# Side-chain chemistry at a helix and loop of a DUF2007 domain

A binder at this site must cover exposed hydrophobic groups while accommodating the charges beside them and the polar backbone of a neighbouring loop. The target is a DUF2007 domain-containing protein from a Deltaproteobacteria bacterium, and the binder is a 76-residue helical miniprotein that meets it through helices 1 and 3. All structures and outcomes described here are computed, and none is an experimental measurement.

Target sequence: MFETLEGVYATGDLFAIEVAKGVLESNGVFARIKEAGASPYPVSVVTGLADRILLTYPESAKRARELLRLAEEDGVLSGGSLLEG

Starting binder sequence: QKSYEKREAFREIFEKILELKKAIEEGDLEAIEEMEELQEEAEELMEKYNDKEARAIYREFKRLFREIEELYKEKQ

The two are predicted to dock like this:
Amino acid sequence: MFETLEGVYATGDLFAIEVAKGVLESNGVFARIKEAGASPYPVSVVTGLADRILLTYPESAKRARELLRLAEEDGVLSGGSLLEG
Amino acid sequence: QKSYEKREAFREIFEKILELKKAIEEGDLEAIEEMEELQEEAEELMEKYNDKEARAIYREFKRLFREIEELYKEKQ
């Protein structure tokens, strides 16, 4: 049985998504970055548009969101939005 | 305080890594000369903060450096 991955964080900030991925992986949580879609032009990151989604397993999503929320409170992560499942 | 300082220090290096990648993609192959210094700066930051997040960010930077090296080889 295959599980659908669940989105936990969205951002248009390329650094933020790498930091978020690092936070999850450093705590033993699976993370995969999904790009929102292909563009015929170079990717343009617009503040407020989320073209990158951080995914994890559904059974890990609650813990992932907690870890990312704590990272935001600590100041190491900023520039994106937590996604509710 | 330390988390903000840490994040911004790594972001500064990240921005330079992306500029290097773009330069190589556009055919400015002399830009590769900057890579050793960036690698040293990234390693120094990882050693300075030396926590789970710093090591994880540094691992992602190493992946990016490897990607740039492969791109450089393709365009030589």

The target helix presents L14, F15, V19 and G22 alongside the charged E18, K21 and E25. Target D13 precedes this helix, and the segment from D74 to S78 lies nearby. Each design is made from, and compared with, the parent sequence, meaning the best design up to that point. Substitutions always refer to the binder.

## The loop edge and the target helix

The first design, S3A, removes the hydroxyl from a serine that only grazes target D74, G75 and V76. The predicted effect is neutral, and the parent sequence stays. Alanine makes the same glancing contacts, so the hydroxyl appears to add little in this pose.

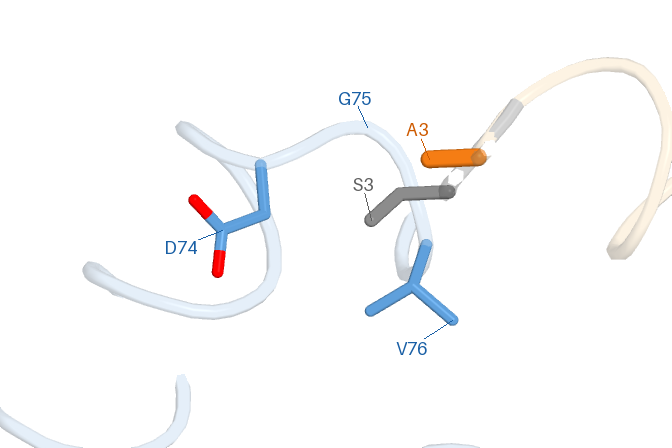
S3A beside target D74, G75 and V76, with the old side chain gray, the new one orange and target residues blue. In every panel, a dashed line is a polar contact in that particular model; a bond that most other predictions lack is treated as absent in the text.

F14L + R59D alters a phenylalanine lying against target L14, F15 and E18, and an arginine that forms a salt bridge with target E25. The predicted effect is negative, and no reliable pose emerges. Leucine offers less surface than the ring, while aspartate could repel target E25; either might be responsible.

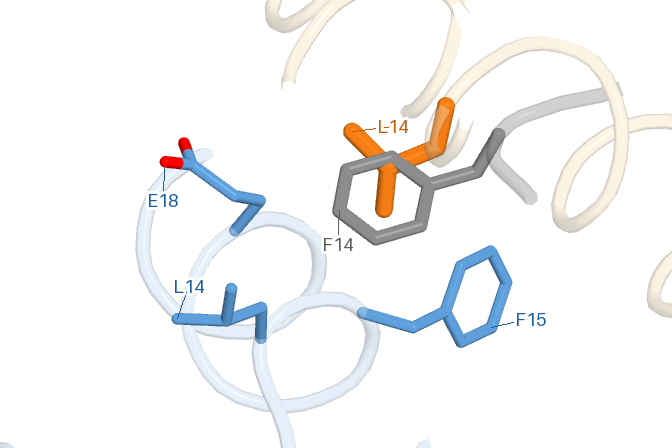
F14L with target L14, F15 and E18.

In F14G + A56V, the same phenylalanine loses its side chain, and the alanine resting on target G22 is enlarged. Here too the predicted effect is negative, with the binder's placement uncertain. Glycine would leave a gap, and both new residues favor helices less than those they replace.

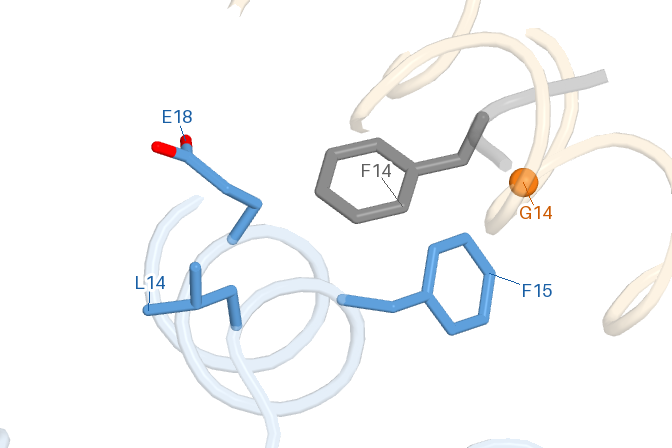
F14G near target L14, F15 and E18.

A56L + E60I combines a different enlargement of that alanine with replacement of a glutamate that pairs with target K21 but sits close to the acidic target E18 and E25. The predicted effect is positive, and this becomes the parent sequence. Binder L56 still covers target G22 and binder I60 rests against target E18, although binder F10 loses contact with target F15. Relief of repulsion and added nonpolar surface probably outweigh the lost salt bridge, but the contributions cannot be separated.

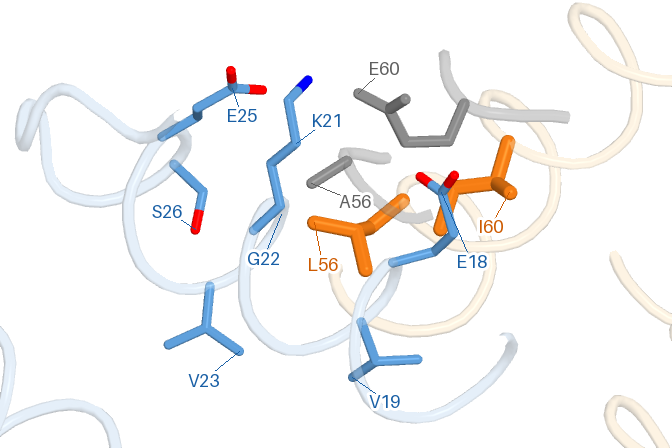
A56L + E60I facing target E18, V19, K21, G22, V23, E25 and S26.

## The surface around target D13, L14 and F15

Binder R11 forms a salt bridge with target D13 and leans on target F15, while binder E53 touches target V76. Changing both, in R11D + E53Q, has a strongly negative predicted effect and leaves no dependable pose. Placing one carboxylate opposite another is the likelier cause, although the glutamine is not tested alone.

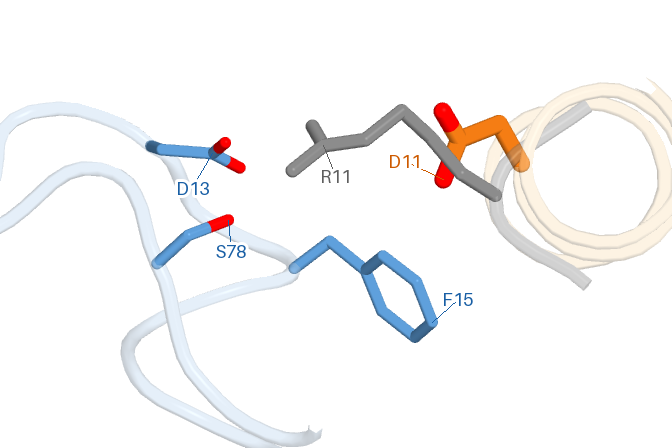
R11D with target D13, F15 and S78.

The next design is F14L + L18M. In the parent sequence, binder F14 contacts target L14 and F15, and binder L18 just reaches target L14. The predicted effect is negative, and the complex is poorly defined. Flexible aliphatic chains may match this patch less well than a rigid ring does.

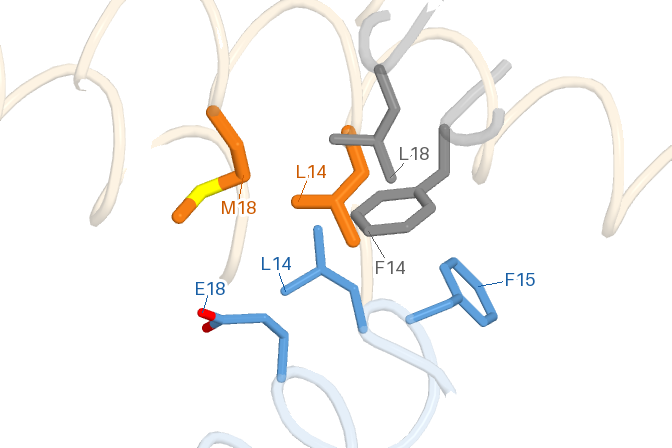
F14L + L18M opposite target L14, F15 and E18.

R7K + R11F replaces two arginines. Binder R7 contacts target F15 and V76 and hydrogen-bonds to target S78 and the V76 backbone; binder R11 pairs with target D13. A large negative effect is predicted, with no convincing arrangement of the chains. Lysine keeps the charge but lacks arginine's spread of hydrogen-bond donors, and phenylalanine cannot form a salt bridge, so both may contribute.

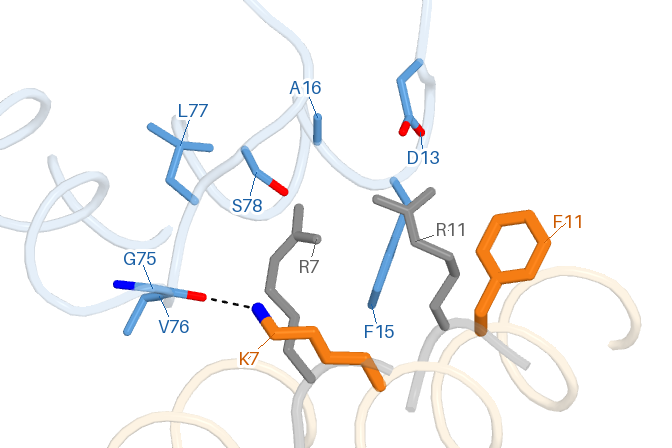
R7K + R11F among target D13, F15, A16 and G75 to S78.

F14Q alone exchanges the ring on target L14 and F15 for an amide. Its predicted effect is strongly negative, and the pose becomes unreliable. This isolates the importance of binder position 14, presumably because a polar group makes a poor cover for these hydrophobic side chains.

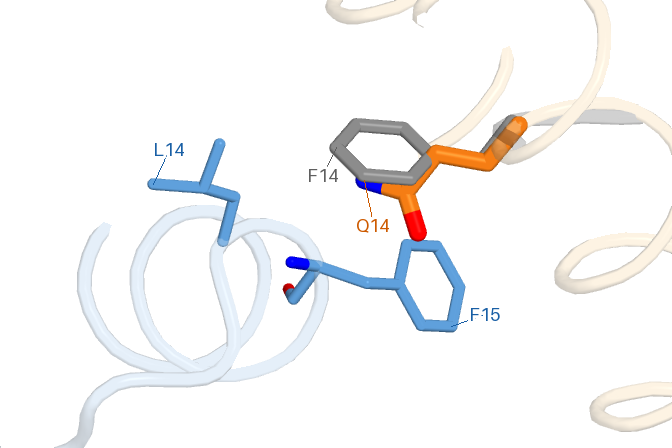
F14Q laid onto the earlier design's pose, with target L14 and F15.

R11Y + K52S changes the arginine between target D13 and F15, together with a lysine that now has no consistent target contact. The predicted effect is again strongly negative, without a trustworthy pose. Suspicion falls mainly on binder position 11, since tyrosine can donate a hydrogen bond but supplies no positive charge.

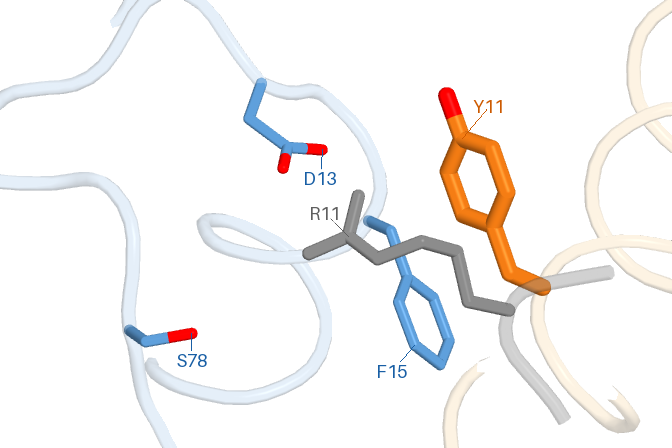
R11Y near target D13, F15 and S78.

With F14W + L56R, the ring on target L14 and F15 grows, and the leucine over target G22 gives way to a charged residue. The predicted effect is negative by a wide margin, and the binder cannot be placed with confidence. Tryptophan may be too bulky, or arginine may be costly to bury against the target helix.

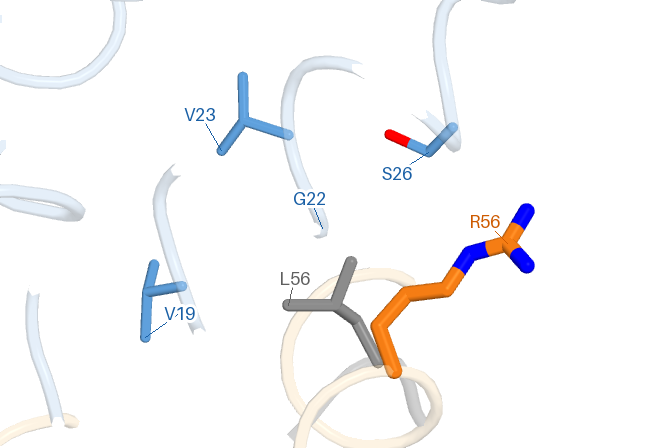
L56R laid onto the earlier design's pose, with target V19, G22, V23 and S26.

## Between the target helix and V76

I57Y + R63K replaces an isoleucine touching target F15 and an arginine paired with target E18. The predicted effect is positive, and both substitutions pass into the parent sequence. Binder Y57 spans target F15, V19 and V76 and hydrogen-bonds to the V76 backbone. Binder S3 gains contact with target G75 and a hydrogen bond to the D74 backbone, while binder R7 loses its bond to target S78. Binder K63 gives up the salt bridge and lies near the like-charged target K21, so the tyrosine is the more plausible source of the gain.

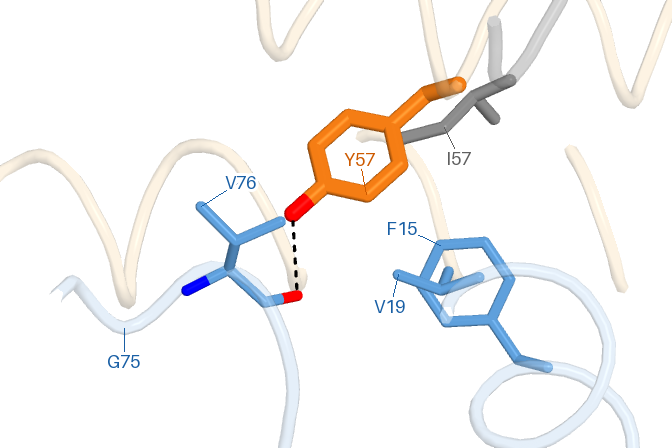
I57Y with target F15, V19, G75 and V76.

F14I + E53Y alters the phenylalanine on target L14, F15 and E18 and the glutamate on target V76. For this pair the predicted effect is strongly negative, and no pose is secure. Branched isoleucine may fail to reproduce the flat aromatic surface, though the added tyrosine could also crowd the loop.

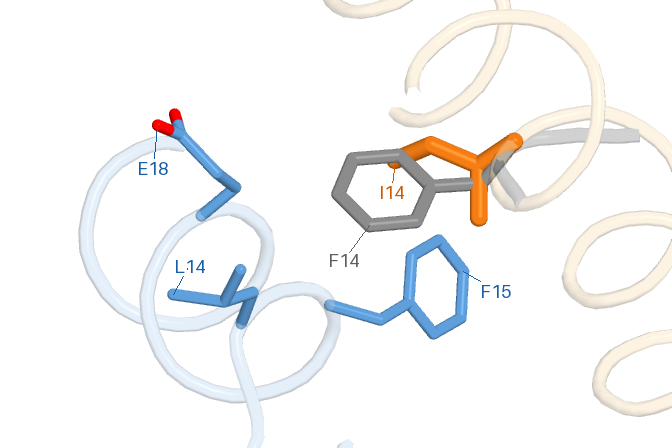
F14I laid onto the earlier design's pose, with target L14, F15 and E18.

Y57V + R59K shortens the tyrosine spanning target F15, V19 and V76, and replaces an arginine that now only brushes target S26. The predicted effect is negative. Binder V57 reaches only target F15, K59 has no lasting contact, and S3 loses its hold on target D74 and G75. Binder R7 regains its bond to target S78 and L56 meets target V23, apparently too little to replace the link between helix and loop.

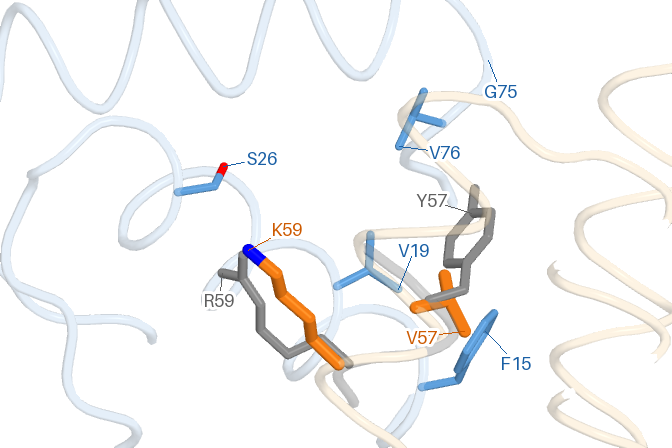
Y57V + R59K with target F15, V19, S26, G75 and V76.

Y57W puts a larger ring in place of the same tyrosine, whose hydrogen bond goes to the target V76 backbone. The predicted effect is strongly negative. Tryptophan keeps target F15 and V19 but loses V76 entirely; binder S3 also leaves target G75, and binder R7 loses its bond to that residue's backbone. Aromatic character is therefore insufficient, and tyrosine's shape and hydroxyl probably help seat the loop.

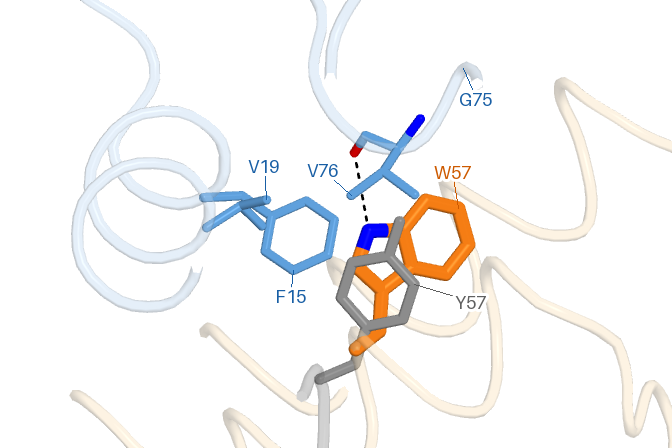
Y57W beside target F15, V19, G75 and V76.

## The acidic edge and hydrophobic face

R11L + L18I replaces the arginine on target D13 and F15 and the leucine now resting on target L14. A strongly negative effect is predicted. Binder L11 retains target F15 without the salt bridge, and I18 has no stable contact. Binder R7 pairs with target D13 instead, exchanging its backbone hydrogen bond at target G75 for one at S78. This shift suggests that the aspartate draws a positive partner even at the loop's expense.

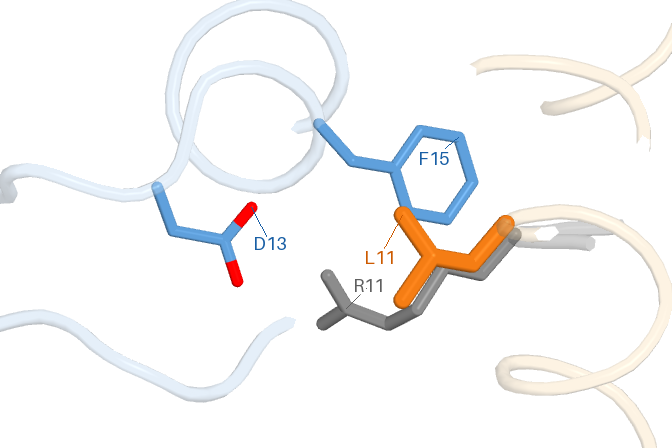
R11L with target D13 and F15.

In Y57D, a short acid takes the place of the ring across target F15, V19 and V76. The predicted effect is strongly negative, leaving no credible pose. Aspartate would lose the ring's reach and bring charge into nonpolar surroundings, and it cannot ordinarily donate a hydrogen bond to the backbone.

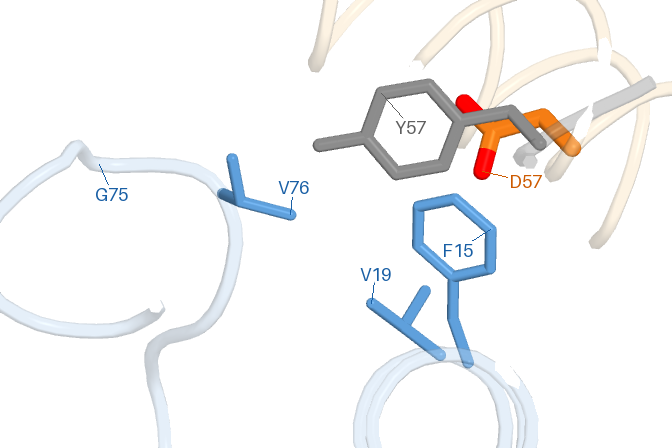
Y57D facing target F15, V19, G75 and V76.

## The interface rim

Y4E changes a tyrosine with no persistent target contact. The predicted effect is positive, and the substitution joins the parent sequence. Binder E4 merely skims target G75, while binder R7 gains packing against target S78 and L56 against target V19 and V23. The glutamate's own contact does not explain the gain, which may be indirect.

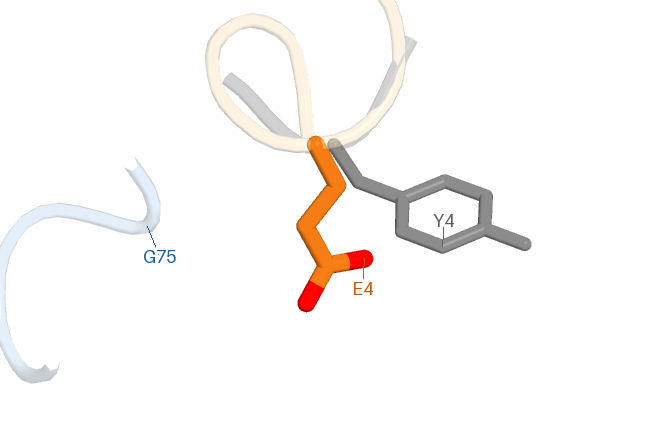
Y4E near target G75.

E15Y + E53P replaces a glutamate that makes no regular target contact and another that touches target V76. The predicted effect is positive, and both are carried forward. Binder Y15 hydrogen-bonds to target D13 and the backbone of target L14, and binder P53 keeps the contact with target V76. The new bonds offer one explanation, but proline near the start of helix 3 and reduced negative charge against an acidic target may also help.

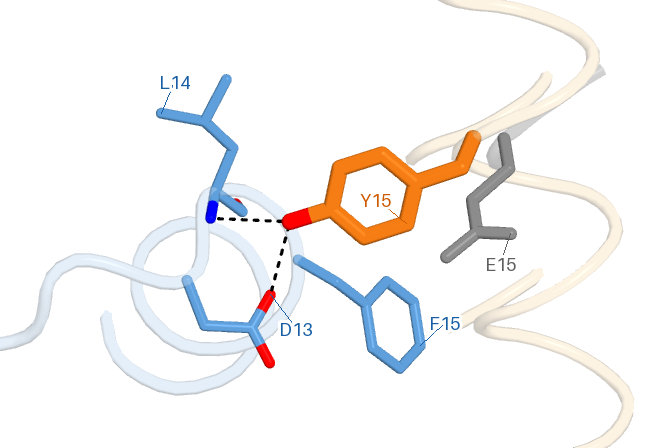
E15Y with target D13, L14 and F15.

R7T shortens an arginine that hydrogen-bonds to the target G75 backbone and lies along target L77 and S78. Its predicted effect is negative, so the parent sequence stays. Threonine preserves the hydrogen bond but not the packing; binder S3 also loses target G75, and L56 loses target V19 and V23. The long side chain appears to help position the binder as a whole.

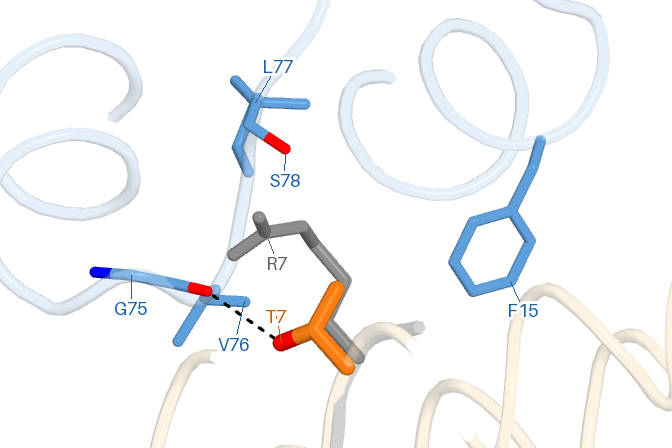
R7T with target F15, G75, V76, L77 and S78.

## What the target asks of a binder

The best design carries Y4E + E15Y + E53P + A56L + I57Y + E60I + R63K. It is predicted to be far better than the starting design, and its interface is modelled with confidence.

Final binder sequence: QKSEEKREAFREIFYKILELKKAIEEGDLEAIEEMEELQEEAEELMEKYNDKPARLYYRIFKKLFREIEELYKEKQ

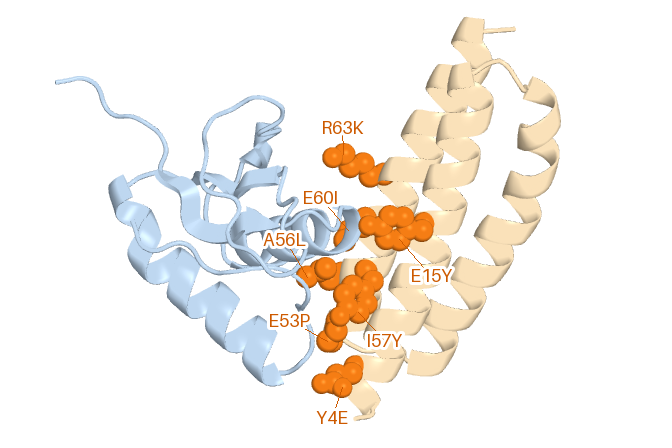
The whole final complex, with the target pale blue, the binder pale orange and side chains that differ from the start as orange spheres.

The predictions favor two aromatic anchors around target F15. Binder F14 covers target L14, F15 and E18, and every design that replaces it fares worse, although only glutamine is tested alone. Binder Y57 joins the hydrophobic target helix to the V76 backbone, a role that neither tryptophan nor aspartate fills.

Arginine is favored at binder position 7, where it reaches along the loop, and at position 11, where it pairs with target D13. All replacements at position 11 remove the positive charge and fare much worse, though each has a companion substitution.

Around these anchors, the models favor aliphatic side chains at binder positions 56 and 60 over target E18 to V23, a hydrogen-bonding tyrosine at 15, proline at 53 and glutamate at 4. Only the last is supported by a single substitution, and K63 has no demonstrated benefit of its own. The predictions argue against putting acids opposite the target's carboxylates, placing polar or charged groups on its hydrophobic patch, and enlarging a ring at the cost of contact with the loop.